# Reshaping an antibody against a DUF2508 protein

The surface this antibody Fv covers is mostly helical, with a short loop, and mixes greasy, polar and charged side chains. It belongs to a DUF2508 family protein from Eubacteriales. All structures and binding effects here are computed, not measured, and may be mistaken.

Target: MRVFSFPFGKKKVPSPLELRQAQLLEDLTETRRQLAAARCLFQQASDQDLVAASVYEINALQARYSYLLHQAKLHEVRRSAWAAS

Starting antibody: VH: DVQLQESGPSLVKPSQTLSLTCSVTGDSVTNYAWSWIRKFPGNRLEYMGYVTQGGNTIYNPSLKSRISITRDTSKNQYYLDLNSVTTEDTATYYCANTEKGYWGQGTLVTVSA VL: DIVLTQSPATLSVTPGNSVSLSCRASQSIEDDLHWYQQKSHESPRLLIKAADELESGIPSRFSGSGSGTDFTLSINSVETEDFGMYFCQQSFTLYITFGGGTKLEIK

Predicted starting complex, target first:
């Protein structure tokens, strides 16, 4: 099994912590996109049942966004601890 | 080139219904959400409610039992009815589209015996 | 309900100096925070949308920053026409709310 170093002049492979940060940012971005779409449906819909459904969707996506923000803050603390070592 | 103009009485007696009209020119009242907002003496703003593009309404919970917002697409107008007013409803009333930043000039409504 | 707390209530400034106005939300509202100016006897005027997006026709001396709960409106080199009330507004929830306002006055 080869365990040798990467070629000279190449960028470092992202660490597991850097990959996790990228995933969290991507998830946050996607959740914001879904919120924008759900808010658009709420504004345009005339059917009361569809409006009610969009309200539930907005609430769920807001909770998911709050969860992801909390995870991102916890991850930044862990990243900072690693970098300080 | 979008203009909003409030119209209605400037004086309303306590316990009566305050009724205002917003006339919209340069855009359709069926585009976007259209709002009623008021400014109290002392410079406090209150978002009263809005009618959505689809024709549904959302009201400030503190006003929910007293407020009605409707629209008339043929006249390109939307309306505010605020029931059972008291002197605490004295304010300058604005019609607005806050997403686009469109506001009327405002109309002062005084509630007094 | 989302409460928006603006500080200070009154800010005195000499024209030419720079100022920052604060708006704090009672919970995260992402970047769904908007800034308005209202001069005496005028309707509110939208300055900044979505925390940092300057509206067309608004002077570049105005800028916005922040996300989540803490937001700032900055005015670089205040001019005499800038005096008046400043309000923040959130549209994160279906129940839109305003802050209590900051009065910007001449020192």
């Amino acid at each position: 099994m080869r365990v040798f170093s990467f070629p000279f002049g190449k960028k470092k492979v992202p660490s597991p912590l850097e990959l996790r940060q990228a995933q969290l940012l991507e998830d946050l971005t996607e959740t914001r996109r879904q919120l924008a779409a759900a808010r658009c449906l709420f504004q345009q819909a005339s059917d009361q049942d569809l409006v009610a459904a969009s309200v539930y969707e907005i609430n769920a996506l807001q909770a998911r966004y709050s969860y992801l923000l909390h995870q991102a803050k916890l991850h930044e603390v862990r990243r900072s601890a690693w970098a300080a070592s | 080139d979008v203009q909003l103009q409030e119209s209605g009485p400037s004086l309303v007696k306590p316990s009566q219904t305050l009724s205002l009209t917003c006339s919209v020119t340069g855009d359709s009242v069926t585009n976007y959400a259209w709002s009623w907002i008021r400014k109290f003496p002392g410079n406090r703003l209150e978002y009263m409610g809005y009618v959505t593009q689809g024709g549904n309404t959302i009201y400030n919970p503190s006003l929910k039992s007293r407020i009605s917002i409707t629209r008339d697409t043929s006249k390109n107008q939307y309306y505010l009815d605020l029931n059972s007013v008291t002197t605490e409803d004295t304010a300058t009333y604005y019609c607005a589209n806050t997403e686009k930043g469109y506001w009327g000039q405002g109309t002062l409504v005084t509630v007094s015996a | 309900d989302i409460v928006l707390t603006q500080s200070p209530a009154t800010l005195s400034v000499t024209p030419g100096n720079s100022v920052s106005l604060s708006c704090r939300a009672s919970q995260s509202i992402e970047d769904d925070l908007h800034w308005y100016q209202q001069k005496s006897h005028e309707s509110p005027r939208l300055l900044i949308k979505a925390a940092d997006e300057l509206e067309s026709g608004i002077p570049s001396r105005f800028s916005g920053s922040g996300s989540g709960t803490d937001f700032t409106l900055s005015i670089n080199s205040v001019e005499t026409e800038d005096f008046g009330m400043y309000f923040c507004q959130q549209s994160f929830t279906l129940y839109i709310t305003f802050g209590g306002g900051t009065k910007l006055e001449i020192k």

Numbering is sequential along each chain. Each round makes replacements in the template, the best design so far, and is compared with it. The template changes only where stated.

## Round 1: heavy-chain N56R + light-chain F92Y

These CDR-H2 and CDR-L3 residues have no assignable contacts, because the starting antibody cannot be placed reliably. Does the pair raise, lower or preserve predicted binding?

It lowers it. The placement remains uncertain, so contacts offer no explanation.

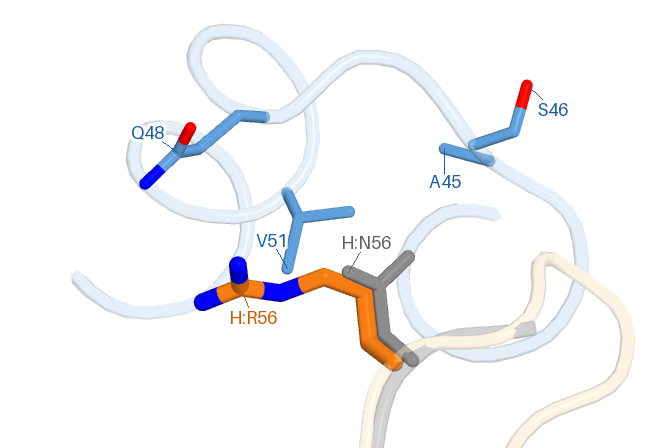
Heavy-chain N56R with target A45, S46, Q48 and V51, showing the old side chain in gray, the new in orange and the target in blue. Only one of the repeated predictions is pictured each time, with dashes for its possible hydrogen bonds; only those that persist from model to model count as bonds in the text.

## Round 2: heavy-chain T52Y + N56L

Both CDR-H2 residues, still without known partners, become bulkier and greasier. Would this variant be expected to lose grip?

Yes, its predicted grip loosens. Again there is no trustworthy pose to interpret.

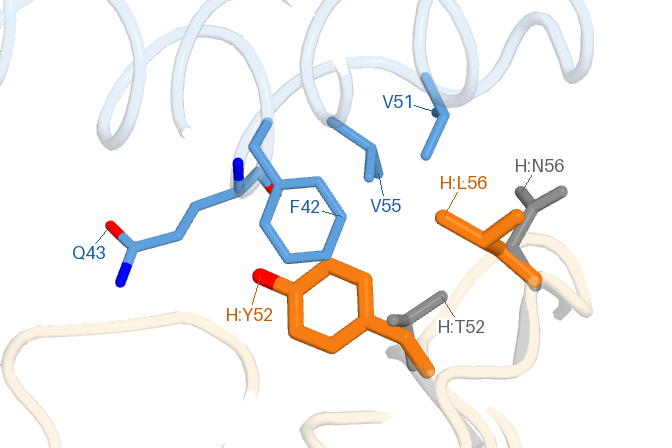
Heavy-chain T52Y + N56L with target F42, Q43, V51 and V55, the old binder overlaid on the new pose.

## Round 3: light-chain F92W

F92, whose contacts are unknown, gains a larger ring system. How does this alter the modelled interaction?

It is greatly enhanced, and the variant becomes the template. A credible pose emerges: W92 lies against target L35 and Q62, while its backbone hydrogen-bonds to target R39 and Q62. The broad indole probably supplies enough packing to settle CDR-L3 against the helices.

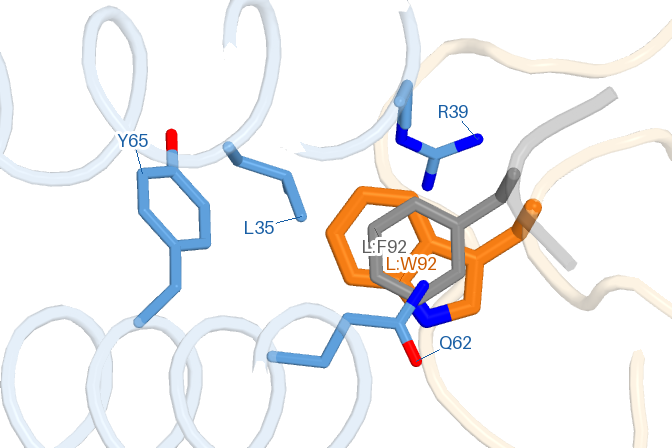
Light-chain F92W with target L35, R39, Q62 and Y65.

## Round 4: heavy-chain T52G + light-chain L94F

T52 rests on target F42 and Q43, and L94, in CDR-L3, on target F42 and V55. Does predicted binding rise, fall or hold?

It falls sharply, and the pose becomes unreliable. Either removing threonine's packing or changing leucine's shape could be responsible.

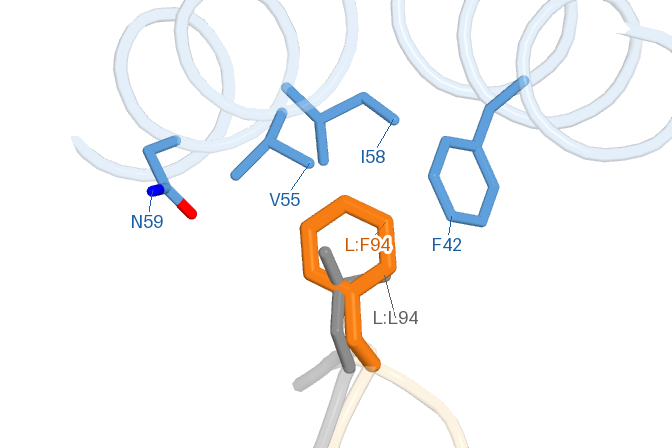
Light-chain L94F with target F42, V55, I58 and N59.

## Round 5: heavy-chain N56F + light-chain W92Y

N56 hydrogen-bonds to the backbone of target A45 and S46 and touches target V51. W92 engages target L35, R39 and Q62. Would the modelled grip weaken?

Yes, severely, leaving no dependable pose. Phenylalanine cannot make asparagine's hydrogen bonds, and tyrosine covers less surface than tryptophan. Both may contribute.

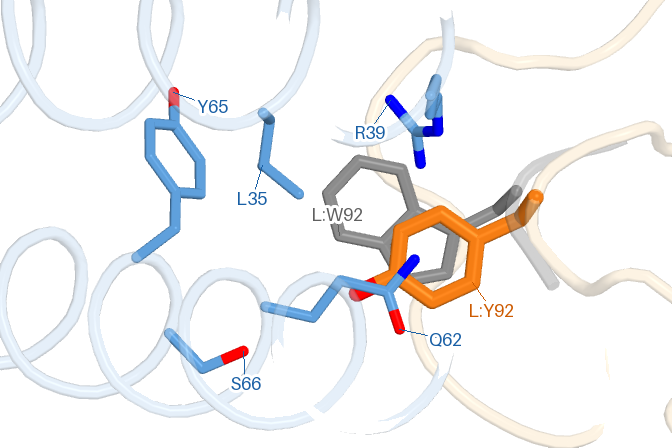
Light-chain W92Y with target L35, R39, Q62 and Y65.

## Round 6: heavy-chain T52L + Q53L

T52 contacts target F42 and Q43, and Q53 forms a backbone-to-backbone hydrogen bond with target Q43. What do two leucines do to the predicted interaction?

They greatly diminish it, and the placement becomes uncertain. Greasy side chains may suit this partly polar edge poorly.

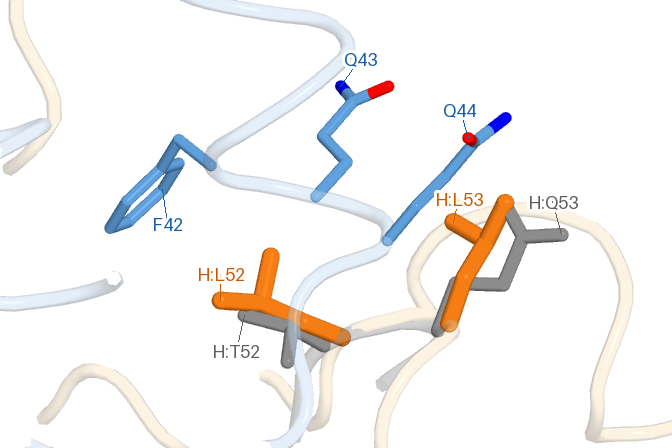
Heavy-chain T52L + Q53L with target F42, Q43 and Q44.

## Round 7: heavy-chain T52S + light-chain L94V

T52 and L94 both touch target F42, and each is shortened by one carbon. Is computed binding raised, lowered or preserved?

It is lowered substantially, with no reliable pose remaining. Even conservative trimming may leave target F42 inadequately covered.

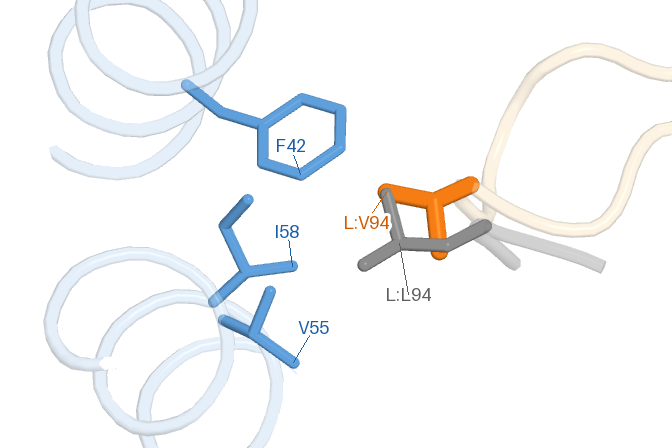
Light-chain L94V with target F42, V55 and I58.

## Round 8: heavy-chain Q53P + N56H + light-chain E30M

Q53 bonds to the target Q43 backbone, and N56 engages target A45, S46 and V51. E30, in CDR-L1, forms a salt bridge with target R32 and both touches and hydrogen-bonds to target Y65. Would this variant lose grip in the model?

No, its predicted grip tightens, and it becomes the template. P53 rests on target Q43, whose backbone now bonds to heavy-chain T52. H56 hydrogen-bonds to the backbone of target F42 and A45 and packs against target F42 and V51. M30 lies on target R32 and Y65, and light-chain W92 also reaches Y65. Added packing plausibly outweighs the lost salt bridge, though no single replacement can be credited.

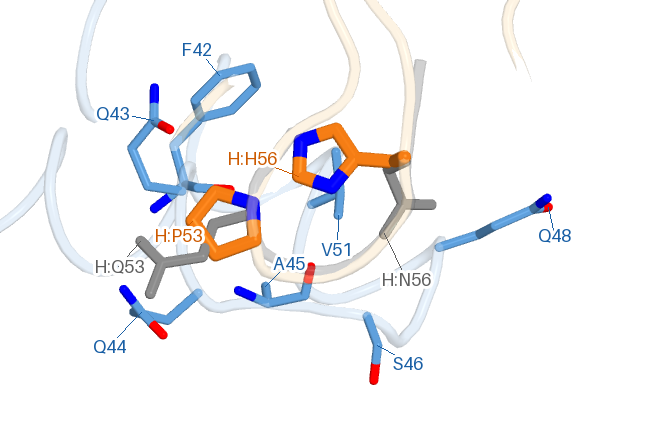
Heavy-chain Q53P + N56H with target F42, Q43, A45, S46 and V51.

## Round 9: light-chain M30W + I96Y

M30 touches target R32 and Y65, while I96, in CDR-L3, has no lasting contact. How does the modelled interaction change?

It is enhanced, and both replacements enter the template. W30 spreads across target L28, T31, R32 and Y65, its backbone bonding to Y65. Y96 only grazes target Q43. Light-chain S28 gains a hydrogen bond to target Y65, light-chain D32 a salt bridge with target R32, and heavy-chain P53 contact with target Q44. The wide indole is the likelier contributor, but is not tested alone.

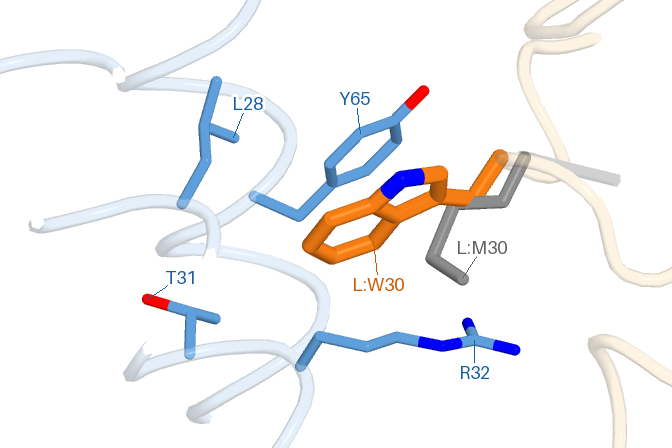
Light-chain M30W with target L28, T31, R32 and Y65.

## Round 10: heavy-chain G54P + light-chain W30D

G54, in CDR-H2, bonds backbone to backbone with target Q43. W30 covers target L28, T31, R32 and Y65. Does predicted binding go up, go down or stay level?

It goes far down. D30 forms a salt bridge with target R32 and bonds to Y65, but abandons L28 and T31. P54 touches target Q43 through S46 without glycine's hydrogen bond, and heavy-chain T52 and P53 leave Q43. Proline lacks a backbone NH, and charge pairing may be poor compensation for lost ring surface.

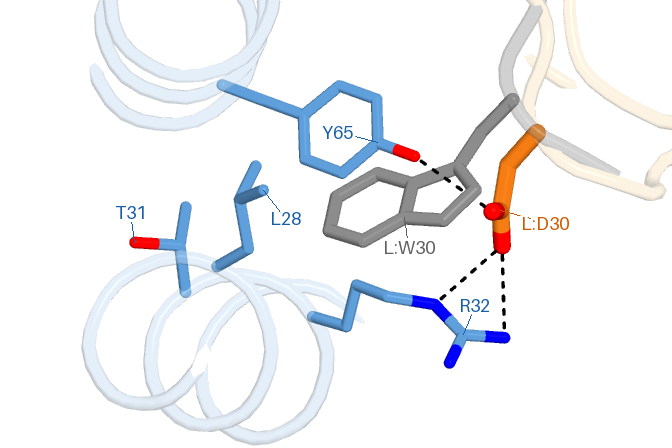
Light-chain W30D with target L28, T31, R32 and Y65.

## Round 11: heavy-chain T52N + I58F + light-chain D31Q

T52 bonds to target Q43, I58 in CDR-H2 touches target F42, and D31 in CDR-L1 forms a salt bridge with target R32. Would the computed grip slacken?

Yes, greatly. F58 still meets target F42, but N52 touches Q43 without the hydrogen bond, and neutral Q31 makes no steady contact. Light-chain W30 also loses target L28. The missing polar links probably outweigh new contacts from heavy-chain Y50 and light-chain S91.

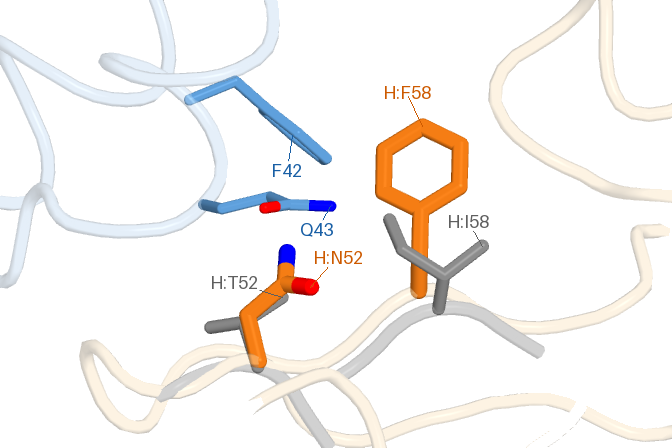
Heavy-chain T52N + I58F with target F42 and Q43.

## Round 12: heavy-chain P53Y + light-chain W30F

P53 rests on target Q43 and Q44, and W30 spans target L28, T31, R32 and Y65. What happens to the predicted interaction?

It is much diminished. Y53 touches target Q44 and bonds to the Q43 backbone, while heavy-chain T52 loses its bond there. F30 shifts onto target Y65, S66 and L69, and light-chain S28 and W92 lose links to Y65. A smaller ring seems unable to reproduce tryptophan's fit, though losing proline may also matter.

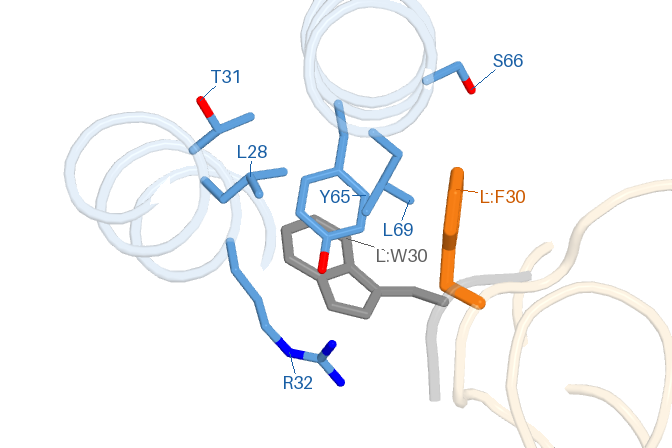
Light-chain W30F with target L28, T31, R32, Y65, S66 and L69.

## Round 13: heavy-chain A33T + P53G + G54S

A33, in CDR-H1, brushes target Q43, P53 touches target Q43 and Q44, and G54 bonds to the Q43 backbone. Is modelled binding raised, lowered or unchanged?

It is lowered. T33 and G53 only skim target Q43. S54 adds hydrogen bonds to the backbone of target Q43 and A45, but heavy-chain T52 and H56 lose theirs to the same residues. The bonds largely change hands, and glycine may leave the loop floppier.

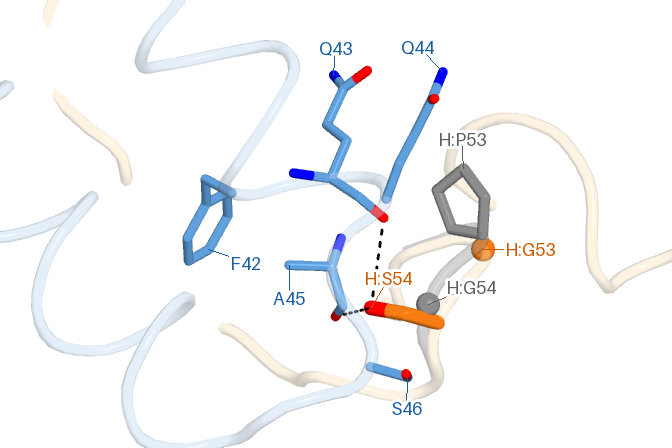
Heavy-chain P53G + G54S with target F42, Q43, Q44, A45 and S46.

## Round 14: heavy-chain A33L + light-chain W30M + W92F

A33 grazes target Q43, while the tryptophans together cover target L28, T31, R32, L35, Q62 and Y65. Would this variant be predicted to lose grip?

Yes, its expected grip loosens. L33 packs against target Q43, and M30 against target R32, L35 and Y65, leaving L28 and T31. F92 keeps the backbone bonds but packs only against target Q62. Light-chain S28 and D32 also lose polar links. Reduced coverage of the helices is the likely cost.

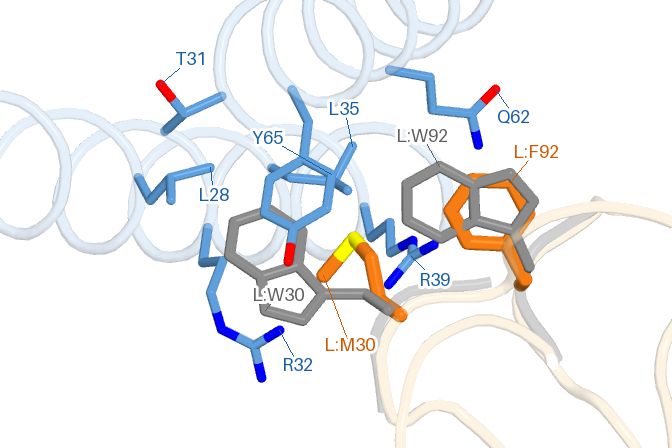
Light-chain W30M + W92F with target L28, T31, R32, L35, Q62 and Y65.

## Round 15: light-chain L94Y

L94 sits against target F42 and V55. How does tyrosine alter the computed interaction?

It diminishes it. Y94 touches the same residues, so contacts do not explain the decline. Since variants carrying phenylalanine or valine here also fare worse, leucine's particular size and shape may matter.

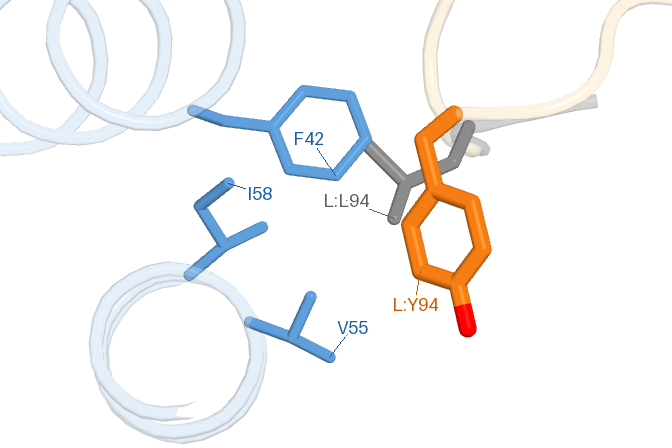
Light-chain L94Y with target F42, V55 and I58.

## Round 16: heavy-chain G54R

G54 bonds backbone to backbone with target Q43. Does arginine raise, lower or preserve predicted binding?

It lowers it. R54 touches target Q44, A45 and S46 and bonds to the Q44 backbone, but both its own and heavy-chain T52's bonds to Q43 disappear. As with proline and serine, a side chain here seems to disturb the loop's seating.

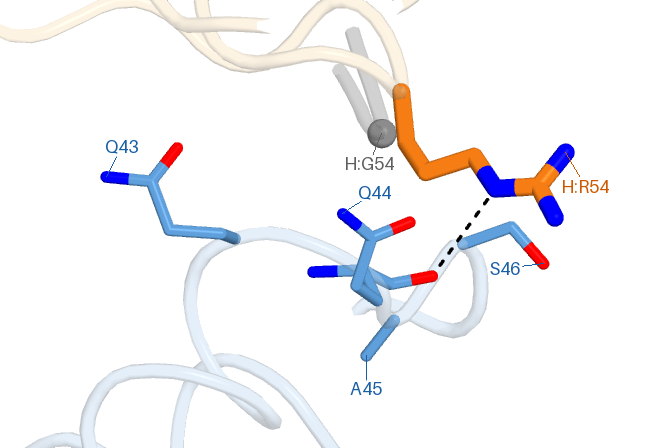
Heavy-chain G54R with target Q43, Q44, A45 and S46.

## What the predictions favor

The best design comes from round 9 and carries heavy-chain Q53P + N56H and light-chain E30W + F92W + I96Y. It is predicted to bind far better than the start, with a confidently modelled interface.

Final antibody: VH: DVQLQESGPSLVKPSQTLSLTCSVTGDSVTNYAWSWIRKFPGNRLEYMGYVTPGGHTIYNPSLKSRISITRDTSKNQYYLDLNSVTTEDTATYYCANTEKGYWGQGTLVTVSA VL: DIVLTQSPATLSVTPGNSVSLSCRASQSIWDDLHWYQQKSHESPRLLIKAADELESGIPSRFSGSGSGTDFTLSINSVETEDFGMYFCQQSWTLYYTFGGGTKLEIK

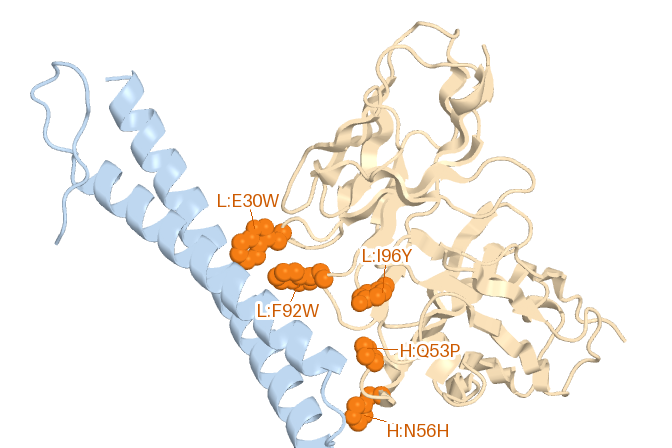
The final complex, with the target pale blue, the binder pale orange and side chains that differ from the start as orange spheres.

On the target's helices, the predictions favor broad aromatic surfaces: light-chain W92 against target L35, Q62 and Y65, and light-chain W30 across target L28, T31, R32 and Y65. Only W92's benefit is shown in isolation. Acidic light-chain D31 and D32 complement target R32, with D32 also pairing with R39, and light-chain S28 bonds to target Y65.

Around target F42 and V55, they favor medium aliphatic side chains, with light-chain L94 touching both and heavy-chain I58 meeting F42. Along target Q43 to A45, they favor compact heavy-chain T52, P53 and G54, followed by a hydrogen-bonding H56.

The predictions argue against shrinking either tryptophan, resizing light-chain L94, replacing heavy-chain T52 or adding a side chain at heavy-chain 54, though much of this evidence comes from combined replacements. Extra contacts are not favored when they displace the hydrogen bonds to the target's backbone.